The target is peptide deformylase from Acinetobacter.

Target sequence: MSVILPVAQRGEEILKIKAAAVANGEFNSEWLLQLASAMHATMLERNGVGIAAPQVYISKRLIIVASRPNPRYPDAPEMDAVVMVNPEILAFSETTCFGEEGCLSVPNERGQVERAQAIKVRYYTLQGEVIETAFEGFPARIVQHEVDHLDGILFVERINE

Starting minibinder sequence: RRSRRDSDDAKWVSRREYYRRMRRRNGRRYRSYPENEVREMTIEELLKAFLKAIKRHSKKEGVSGKQLLAWIKFYFEFLEFELELAARRRR

This is the structural model for those sequences.
Amino acid sequence: MSVILPVAQRGEEILKIKAAAVANGEFNSEWLLQLASAMHATMLERNGVGIAAPQVYISKRLIIVASRPNPRYPDAPEMDAVVMVNPEILAFSETTCFGEEGCLSVPNERGQVERAQAIKVRYYTLQGEVIETAFEGFPARIVQHEVDHLDGILFVERINE
Amino acid sequence: RRSRRDSDDAKWVSRREYYRRMRRRNGRRYRSYPENEVREMTIEELLKAFLKAIKRHSKKEGVSGKQLLAWIKFYFEFLEFELELAARRRR
């Protein structure tokens, strides 16, 4: 039942706009569950550590954060995949760090990006439960990267000397 | 101060303050919003985006007919769902 979806490429309009919030009536819907499942399968097929719905041509505020070792990120720490609906970063650590990033929508390009070392985030599960939690290090980097996608921002725009 | 204890002793800043500081360090193009102001896509815009995606990706990878059908079904279900949401929001 996992559909591998096409991934939008740098330059396409869907990646440049602000994604719409997921409405209360969408939680637990078969559509939202199918979207999350297809996004996850697409990310895994492409050796990603995260993915945002706009990357699969769905302009909704839904991301998946799923750090794990793979050919593109052999040293990524392993975590259980987290599906975040309507994520909001509530606070950023003052301390930042540079780290290498790549993107399924910007093939053949990687670069060092400055991100907050830790963040506090609020999001909803697919079932509409609210969660507030903190992330540090690489997982925090992924969350910041994917939330940028929801605001029409690609990581190459964060590389600035 | 590159220690992993940042979450315990870290100073936290708001989104607005964080982006202000990042612009100072990385330049004024360090934005937190879309480059162009874009409202929610209309149903017509969503349909156009879907059709363009199908055309672009089917040419590139030699996508099978089975895969094309799966994409069409997936995105049409999305469009139907968006139409239902749009109808509810008018109330």

All structures and outcomes here are computed, from predicted complexes scored at the interface, rather than measured.

The first variant carries S32K, W71Y and F78Y. In the starting binder, Ser32 grazes target Asp151 and Ile153, Trp71 hydrogen-bonds to the Ile4 backbone and covers Leu5 and Pro6, and Phe78 lies against Trp31, Ile58 and Lys60. The combination is predicted to be deleterious, so the start remains the parent sequence. Both tyrosines keep the old contacts and add others, but packing slips at binder Arg56, Phe74 and Tyr75, suggesting an indirect cost.

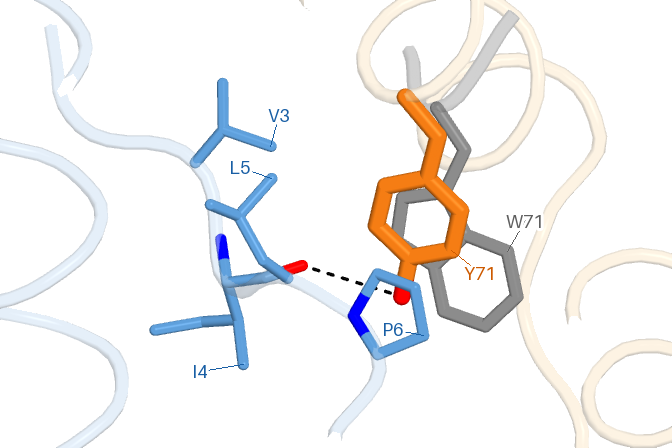
W71Y beside target Val3, Ile4, Leu5 and Pro6, with the old side chain gray, the new one orange and target residues blue. Here and below, any dashes link polar atoms that lie close in one sampled model; the text counts only contacts that most of the models share.

K11R, V13D and R31Y alter binder loops. Lys11 and Val13 pair backbone to backbone with target Glu94 and Phe92, while binder Arg31 forms a salt bridge with Glu157. The result is computed to be neutral, and the mutations are dropped. Both backbone pairings survive and Tyr31 hydrogen-bonds to Glu157, which probably explains the tolerance: main-chain bonds need no particular side chain.

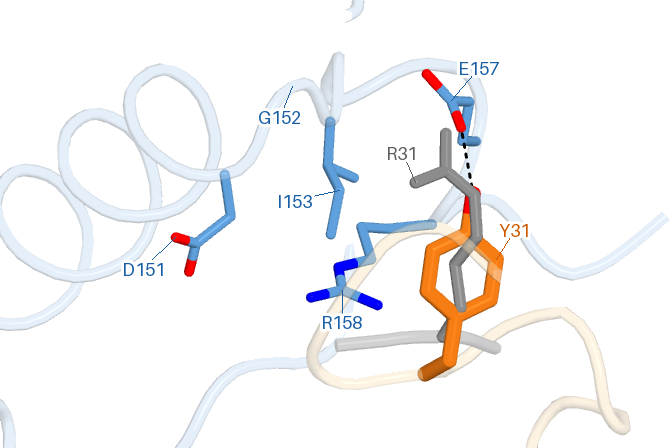
R31Y with target Gly152, Ile153, Glu157 and Arg158.

Another variant combines K11E, next to target Glu94, with F78Y and F81A in helix 3. Both phenylalanines rest on target Trp31, and Phe81 also reaches Glu26 and Ser29. By the model, binding is about as likely as before, and the parent sequence stands. Glu11 keeps its backbone bond despite the like charge, Tyr78 packs as phenylalanine does, and Ala81 retains only Trp31, so the ring at 81 seems dispensable.

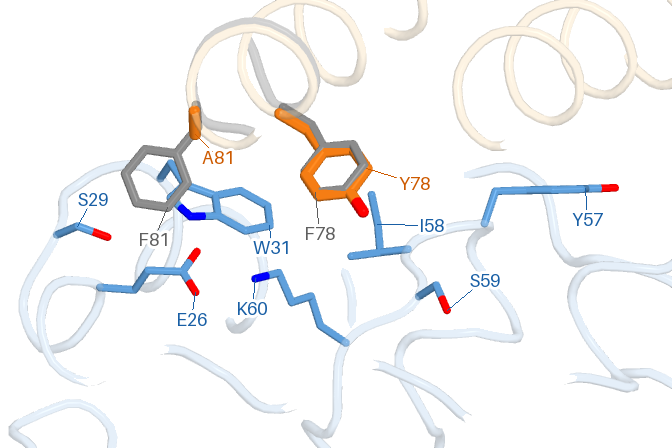
F78Y and F81A near target Glu26, Ser29, Trp31, Ile58 and Lys60.

W12Y, F78W and R88T come next. Binder Trp12 spreads over target strand residues Ala91 to Ser93 and Ala118 to Lys120, Phe78 meets Trp31, Ile58 and Lys60, and Arg88 skims Gly25. The variant ties with the parent sequence by the score and is set aside. Tyr12 covers the same patch, Trp78 keeps Trp31 and Ile58, and Thr88 has no lasting contact. One aromatic ring apparently substitutes for another at 12 and 78.

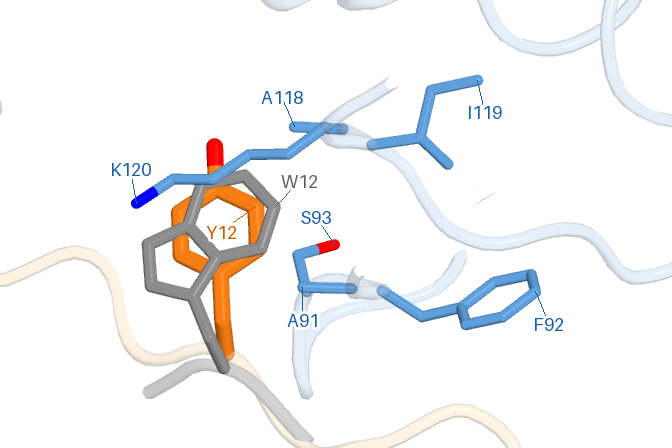
W12Y over target Ala91 to Ser93 and Ala118 to Lys120.

D6H, V13M and S14V fall in the binder's opening loop, where Asp6 has no stable partner, Val13 leans on target Phe92 and Ser14 brushes it. They are predicted to be neutral and are not kept. His6 stays free, Val14 grazes target Leu90, and Met13 shifts its packing to Glu94. Its backbone bond to Phe92 persists and may matter more than the side chain.

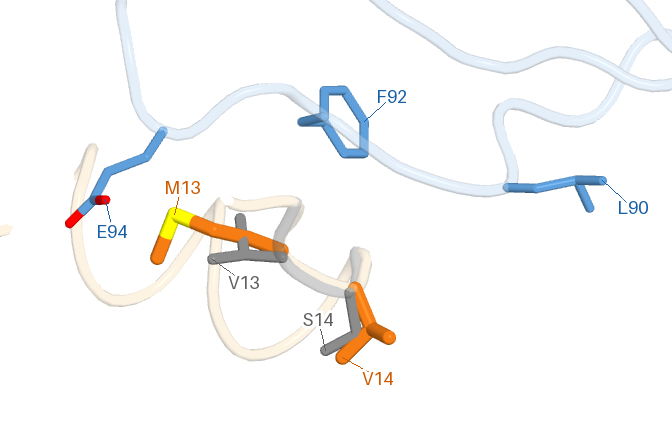
V13M and S14V beside target Leu90, Phe92 and Glu94.

W12L replaces the tryptophan spanning the target strands, and Q67M changes a helix 3 residue in faint contact with target Ile4. The computed effect is negligible, leaving the parent sequence in place. Leu12 holds only Ala91 to Ser93, and Met67 makes no steady contact. New hydrogen bonds from binder Arg29 and Tyr30 may offset the smaller footprint, or the lost packing may count for little.

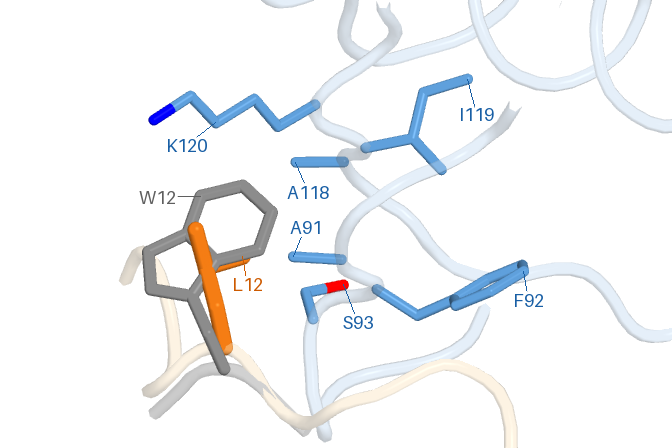
W12L with target Ala91 to Ser93 and Ala118 to Lys120.

N26Y is paired with A53G. Binder Asn26, in helix 1, hydrogen-bonds to target Glu114, and Ala53, in helix 2, sits against target Tyr57. This variant is more likely to bind, by the model, and becomes the parent sequence. Tyr26 keeps the Glu114 bond and also packs against Asn160, whereas Gly53 hardly reaches the target and binder Tyr75 loses some contacts. A longer side chain that both bonds and packs is a plausible cause, though neither mutation is tested alone.

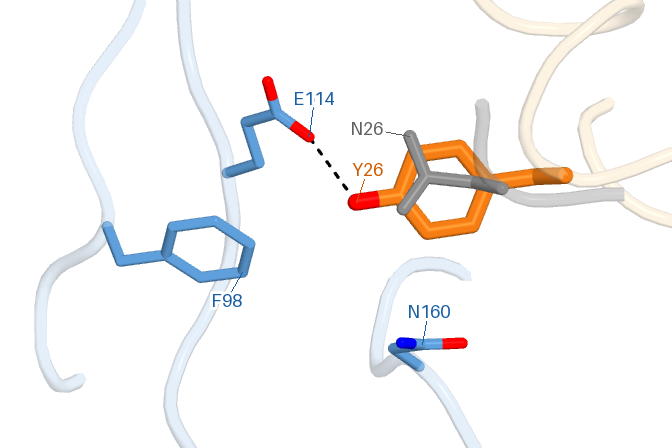
N26Y among target Phe98, Glu114 and Asn160.

Y30E, M41D and H57E introduce acidic side chains. Binder Tyr30 lies on target Arg158, Met41 on Glu13, Ile14 and Ile17, and His57 on Pro6 and target Tyr57, with hydrogen bonds to that tyrosine and the Val7 backbone. The set is computed to be unfavorable and is discarded. Glu30 scarcely meets Arg158, Asp41 disengages, and Glu57 keeps only Pro6. Carboxylates are costly to remove from water and probably replace this packing poorly.

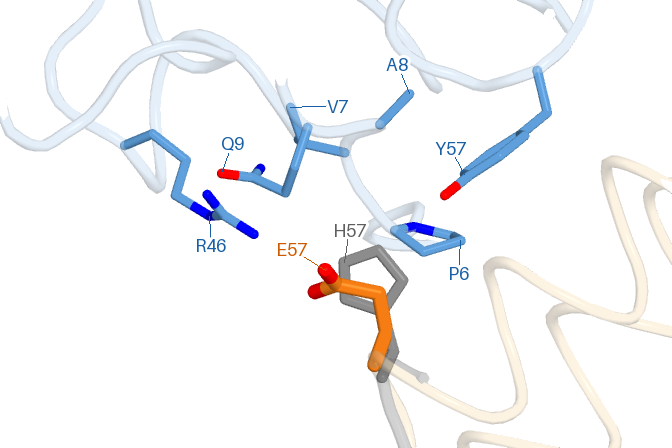
H57E near target Pro6, Val7, Arg46 and Tyr57.

S3D changes a binder residue with no regular target contact, and E77T one at the fringe of target Trp31 and Gln34. The score rates the variant level with the parent sequence, which is retained. Asp3 remains unengaged, while Thr77 settles against Trp31, a gain that seems too peripheral to matter.

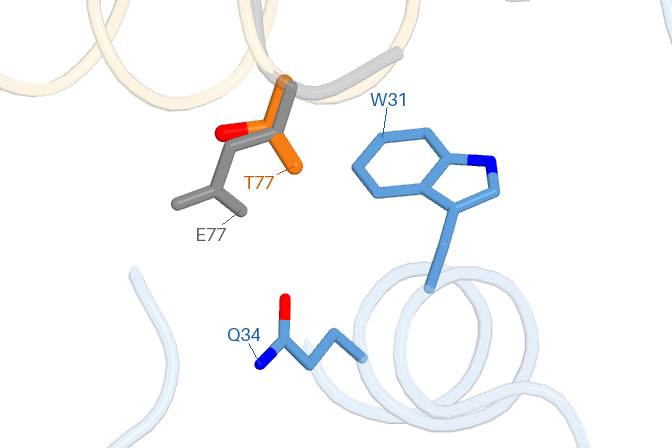
E77T beside target Trp31 and Gln34.

V13R, L46Y and F74W span the binder. Val13 contacts target Phe92, Leu46 lightly touches Ile14 and Ser59, and Phe74 nests among Leu5, Trp31, Gln34, Leu35 and Ala38. Together they are predicted to be neutral, and none is adopted. Arg13 forms a salt bridge with Glu94, Tyr46 bonds to the Ser59 backbone, and Trp74 extends to Val3 and Ile58. Binder Arg21 loses its own Glu94 salt bridge, however, so gains and losses may cancel.

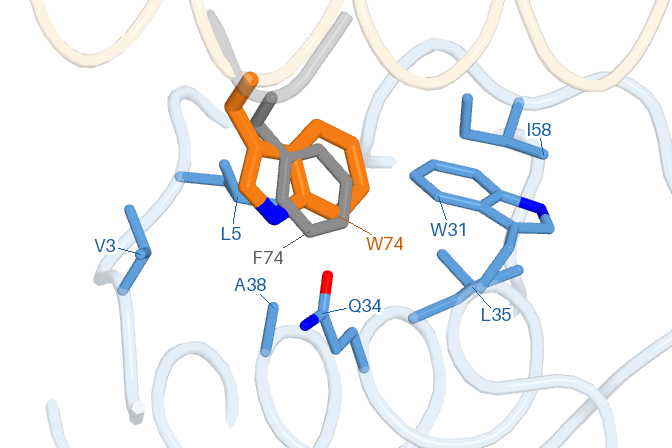
F74W among target Val3, Leu5, Trp31, Gln34, Leu35, Ala38 and Ile58.

In the variant with R1H and R56G, two binder arginines go: Arg1 has no settled contact, and Arg56 pairs with target Glu12. The model finds binding neither more nor less likely, and the parent sequence is unchanged. Neither new residue engages the target. The Glu12 salt bridge appears to contribute little, as is common when water competes for both charges.

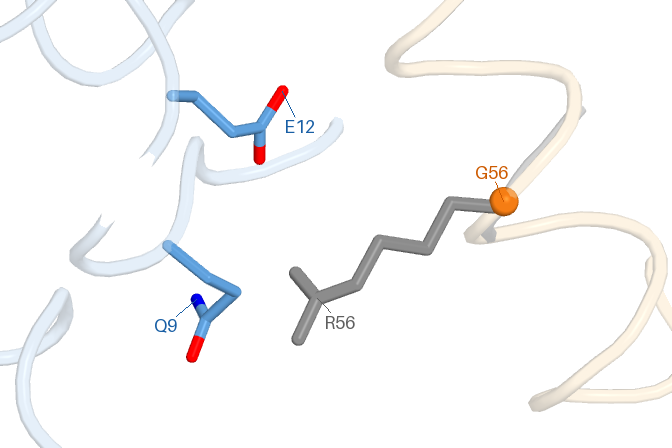
R56G with target Gln9 and Glu12.

F78Y returns with F81K, replacing the binder rings that flank target Trp31 and touch, respectively, Ile58 and Lys60, and Glu26 and Ser29. The pair is computed to be neutral and is not carried forward. Tyr78 keeps its packing and bonds to the Ser59 backbone, while Lys81 contacts only Trp31. As with alanine, position 81 seems undemanding.

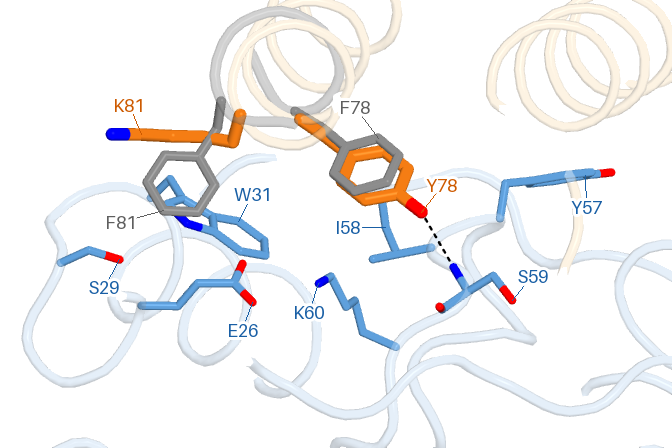
F78Y and F81K around target Glu26, Trp31, Ile58, Ser59 and Lys60.

Y33P alters a binder loop residue resting on target Asp151, and R56K alters the partner of target Glu12. By the score the variant is equivalent, so the parent sequence stays. Pro33 still lies against Asp151, but Lys56 only grazes Glu12, again suggesting that this salt bridge is optional.

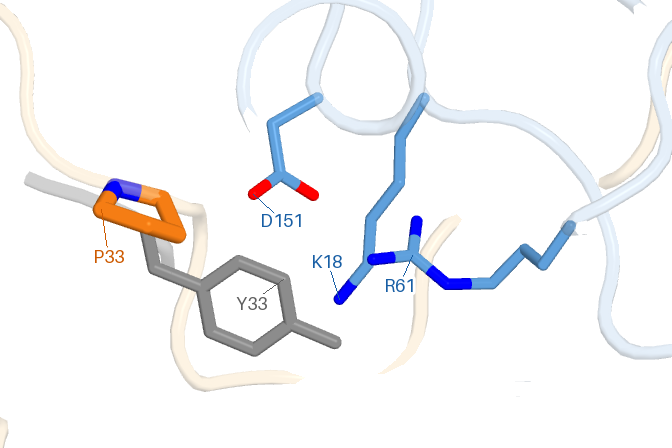
Y33P near target Lys18, Arg61 and Asp151.

Y19L, R25K and F78I follow. In helix 1, Tyr19 contacts target Phe92 and Arg25 pairs with Glu114, while in helix 3 Phe78 covers Trp31, Ile58 and Lys60. This variant is inferior by the score and is rejected. Lys25 preserves the salt bridge, but Leu19 loses Phe92 and Ile78 loses Lys60. Aliphatic side chains may lack the reach and flat face of the rings, although Trp78 also gives up Lys60 in a neutral variant, so that loss alone is an unlikely explanation.

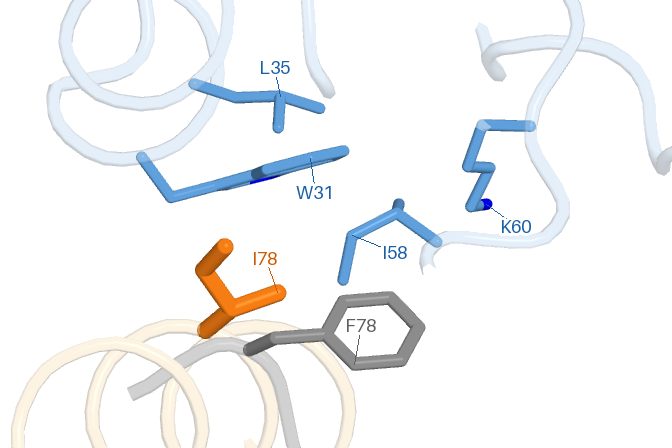
F78I with target Trp31, Leu35, Ile58 and Lys60.

V38A, H57R and W71Q are tried together. Binder Val38 touches target Lys18, His57 engages Pro6, Val7 and target Tyr57, and Trp71 bonds to the Ile4 backbone and lies on Pro6. The mutations are predicted to be beneficial, and all three enter the parent sequence. Ala38 and Gln71 make little or no contact, while Arg57 takes over the Ile4 backbone bond and packs along Ile4 and Pro6, despite the nearby positive charge of target Arg46. Removing the bulky tryptophan may make room for arginine, but the individual contributions are not separated.

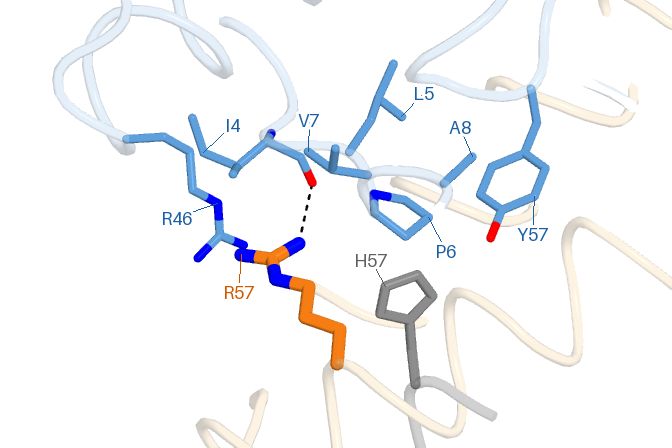
H57R beside target Ile4, Pro6, Val7, Arg46 and Tyr57.

V13I lengthens the binder side chain on target Phe92, and E77D shortens the one bordering Trp31 and Gln34. Their computed effect is neutral, and neither is kept. Ile13 reproduces valine's backbone bond and packing, and Asp77 just brushes Gln34, so these conservative swaps probably leave the interface much as it was.

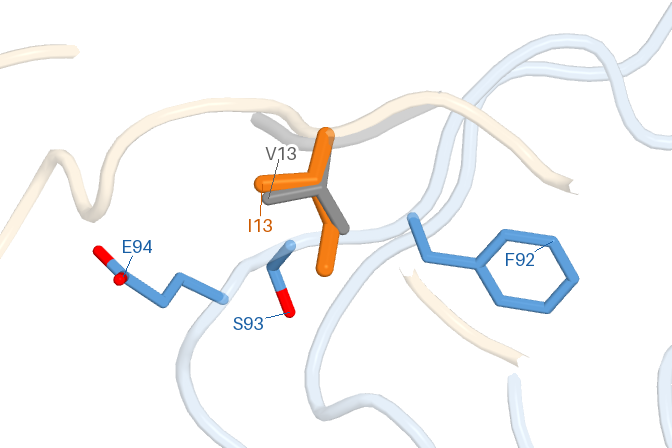
V13I alongside target Phe92, Ser93 and Glu94.

R39S and R57Y each replace a binder arginine. Arg39 lies against target Ile17 and forms a salt bridge with Glu13, and Arg57 holds Ile4 and Pro6. By the model, the variant is less likely to bind, and it is dropped. Ser39 barely reaches its neighbors. Binder Tyr57 still packs, but the Ile4 backbone bond passes to Gln71, and binder Glu61 loses its salt bridge to target Arg46. The lost charge pairs and packing may explain the decline, with either mutation potentially responsible.

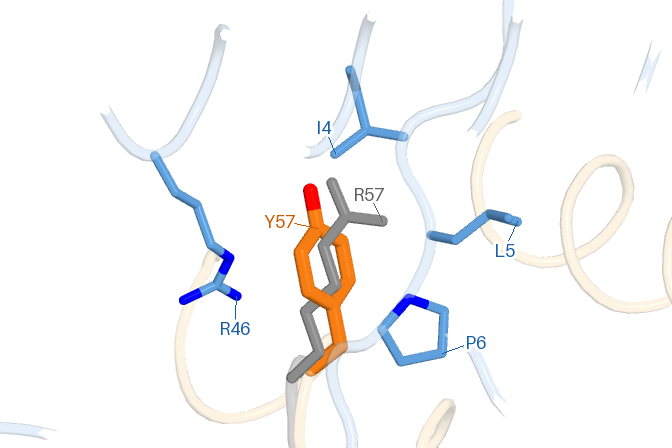
R57Y near target Ile4, Leu5, Pro6 and Arg46.

The best design overall carries N26Y, V38A, A53G, H57R and W71Q. It is superior to the start by the score, and its interface is predicted with confidence.

Final sequence: RRSRRDSDDAKWVSRREYYRRMRRRYGRRYRSYPENEAREMTIEELLKAFLKGIKRRSKKEGVSGKQLLAQIKFYFEFLEFELELAARRRR

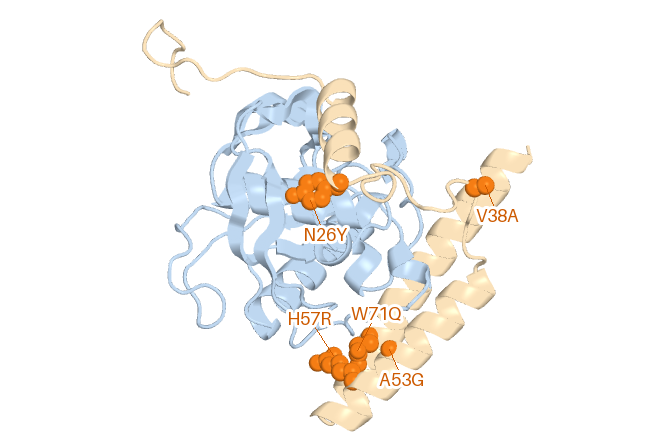
The final complex, with the target pale blue, the binder pale orange and side chains that differ from the start as orange spheres.

The predictions favor a binder that spans several patches of this target. Around target Phe92 and Glu94, binder positions 11 and 13 supply backbone hydrogen bonds and accept varied side chains, position 12 takes a ring or leucine, and Tyr18 and Tyr19 provide aromatic packing. Target Glu114 suits a positive charge at binder 25 and a hydrogen-bonding residue at 26, where tyrosine also reaches Asn160. Binder Arg39 and Met41 offer long side chains to the patch formed by target Glu13, Ile14 and Ile17.

At target Ile4 and Pro6, the favored arrangement has arginine at binder 57, bonding to the backbone, together with glutamine at 71. The nonpolar surface around target Leu5, Trp31, Leu35 and Ile58 suits aromatic rings at binder 74 and 78, with no predicted gain from enlarging them.

The model disfavors combinations that put acids at binder 30, 41 and 57, replace the rings at 19 and 78 with aliphatic side chains, or remove the arginines at 39 and 57, as well as the set S32K, W71Y and F78Y. Each warning applies to mutations made together, and added contacts alone do not ensure a better prediction.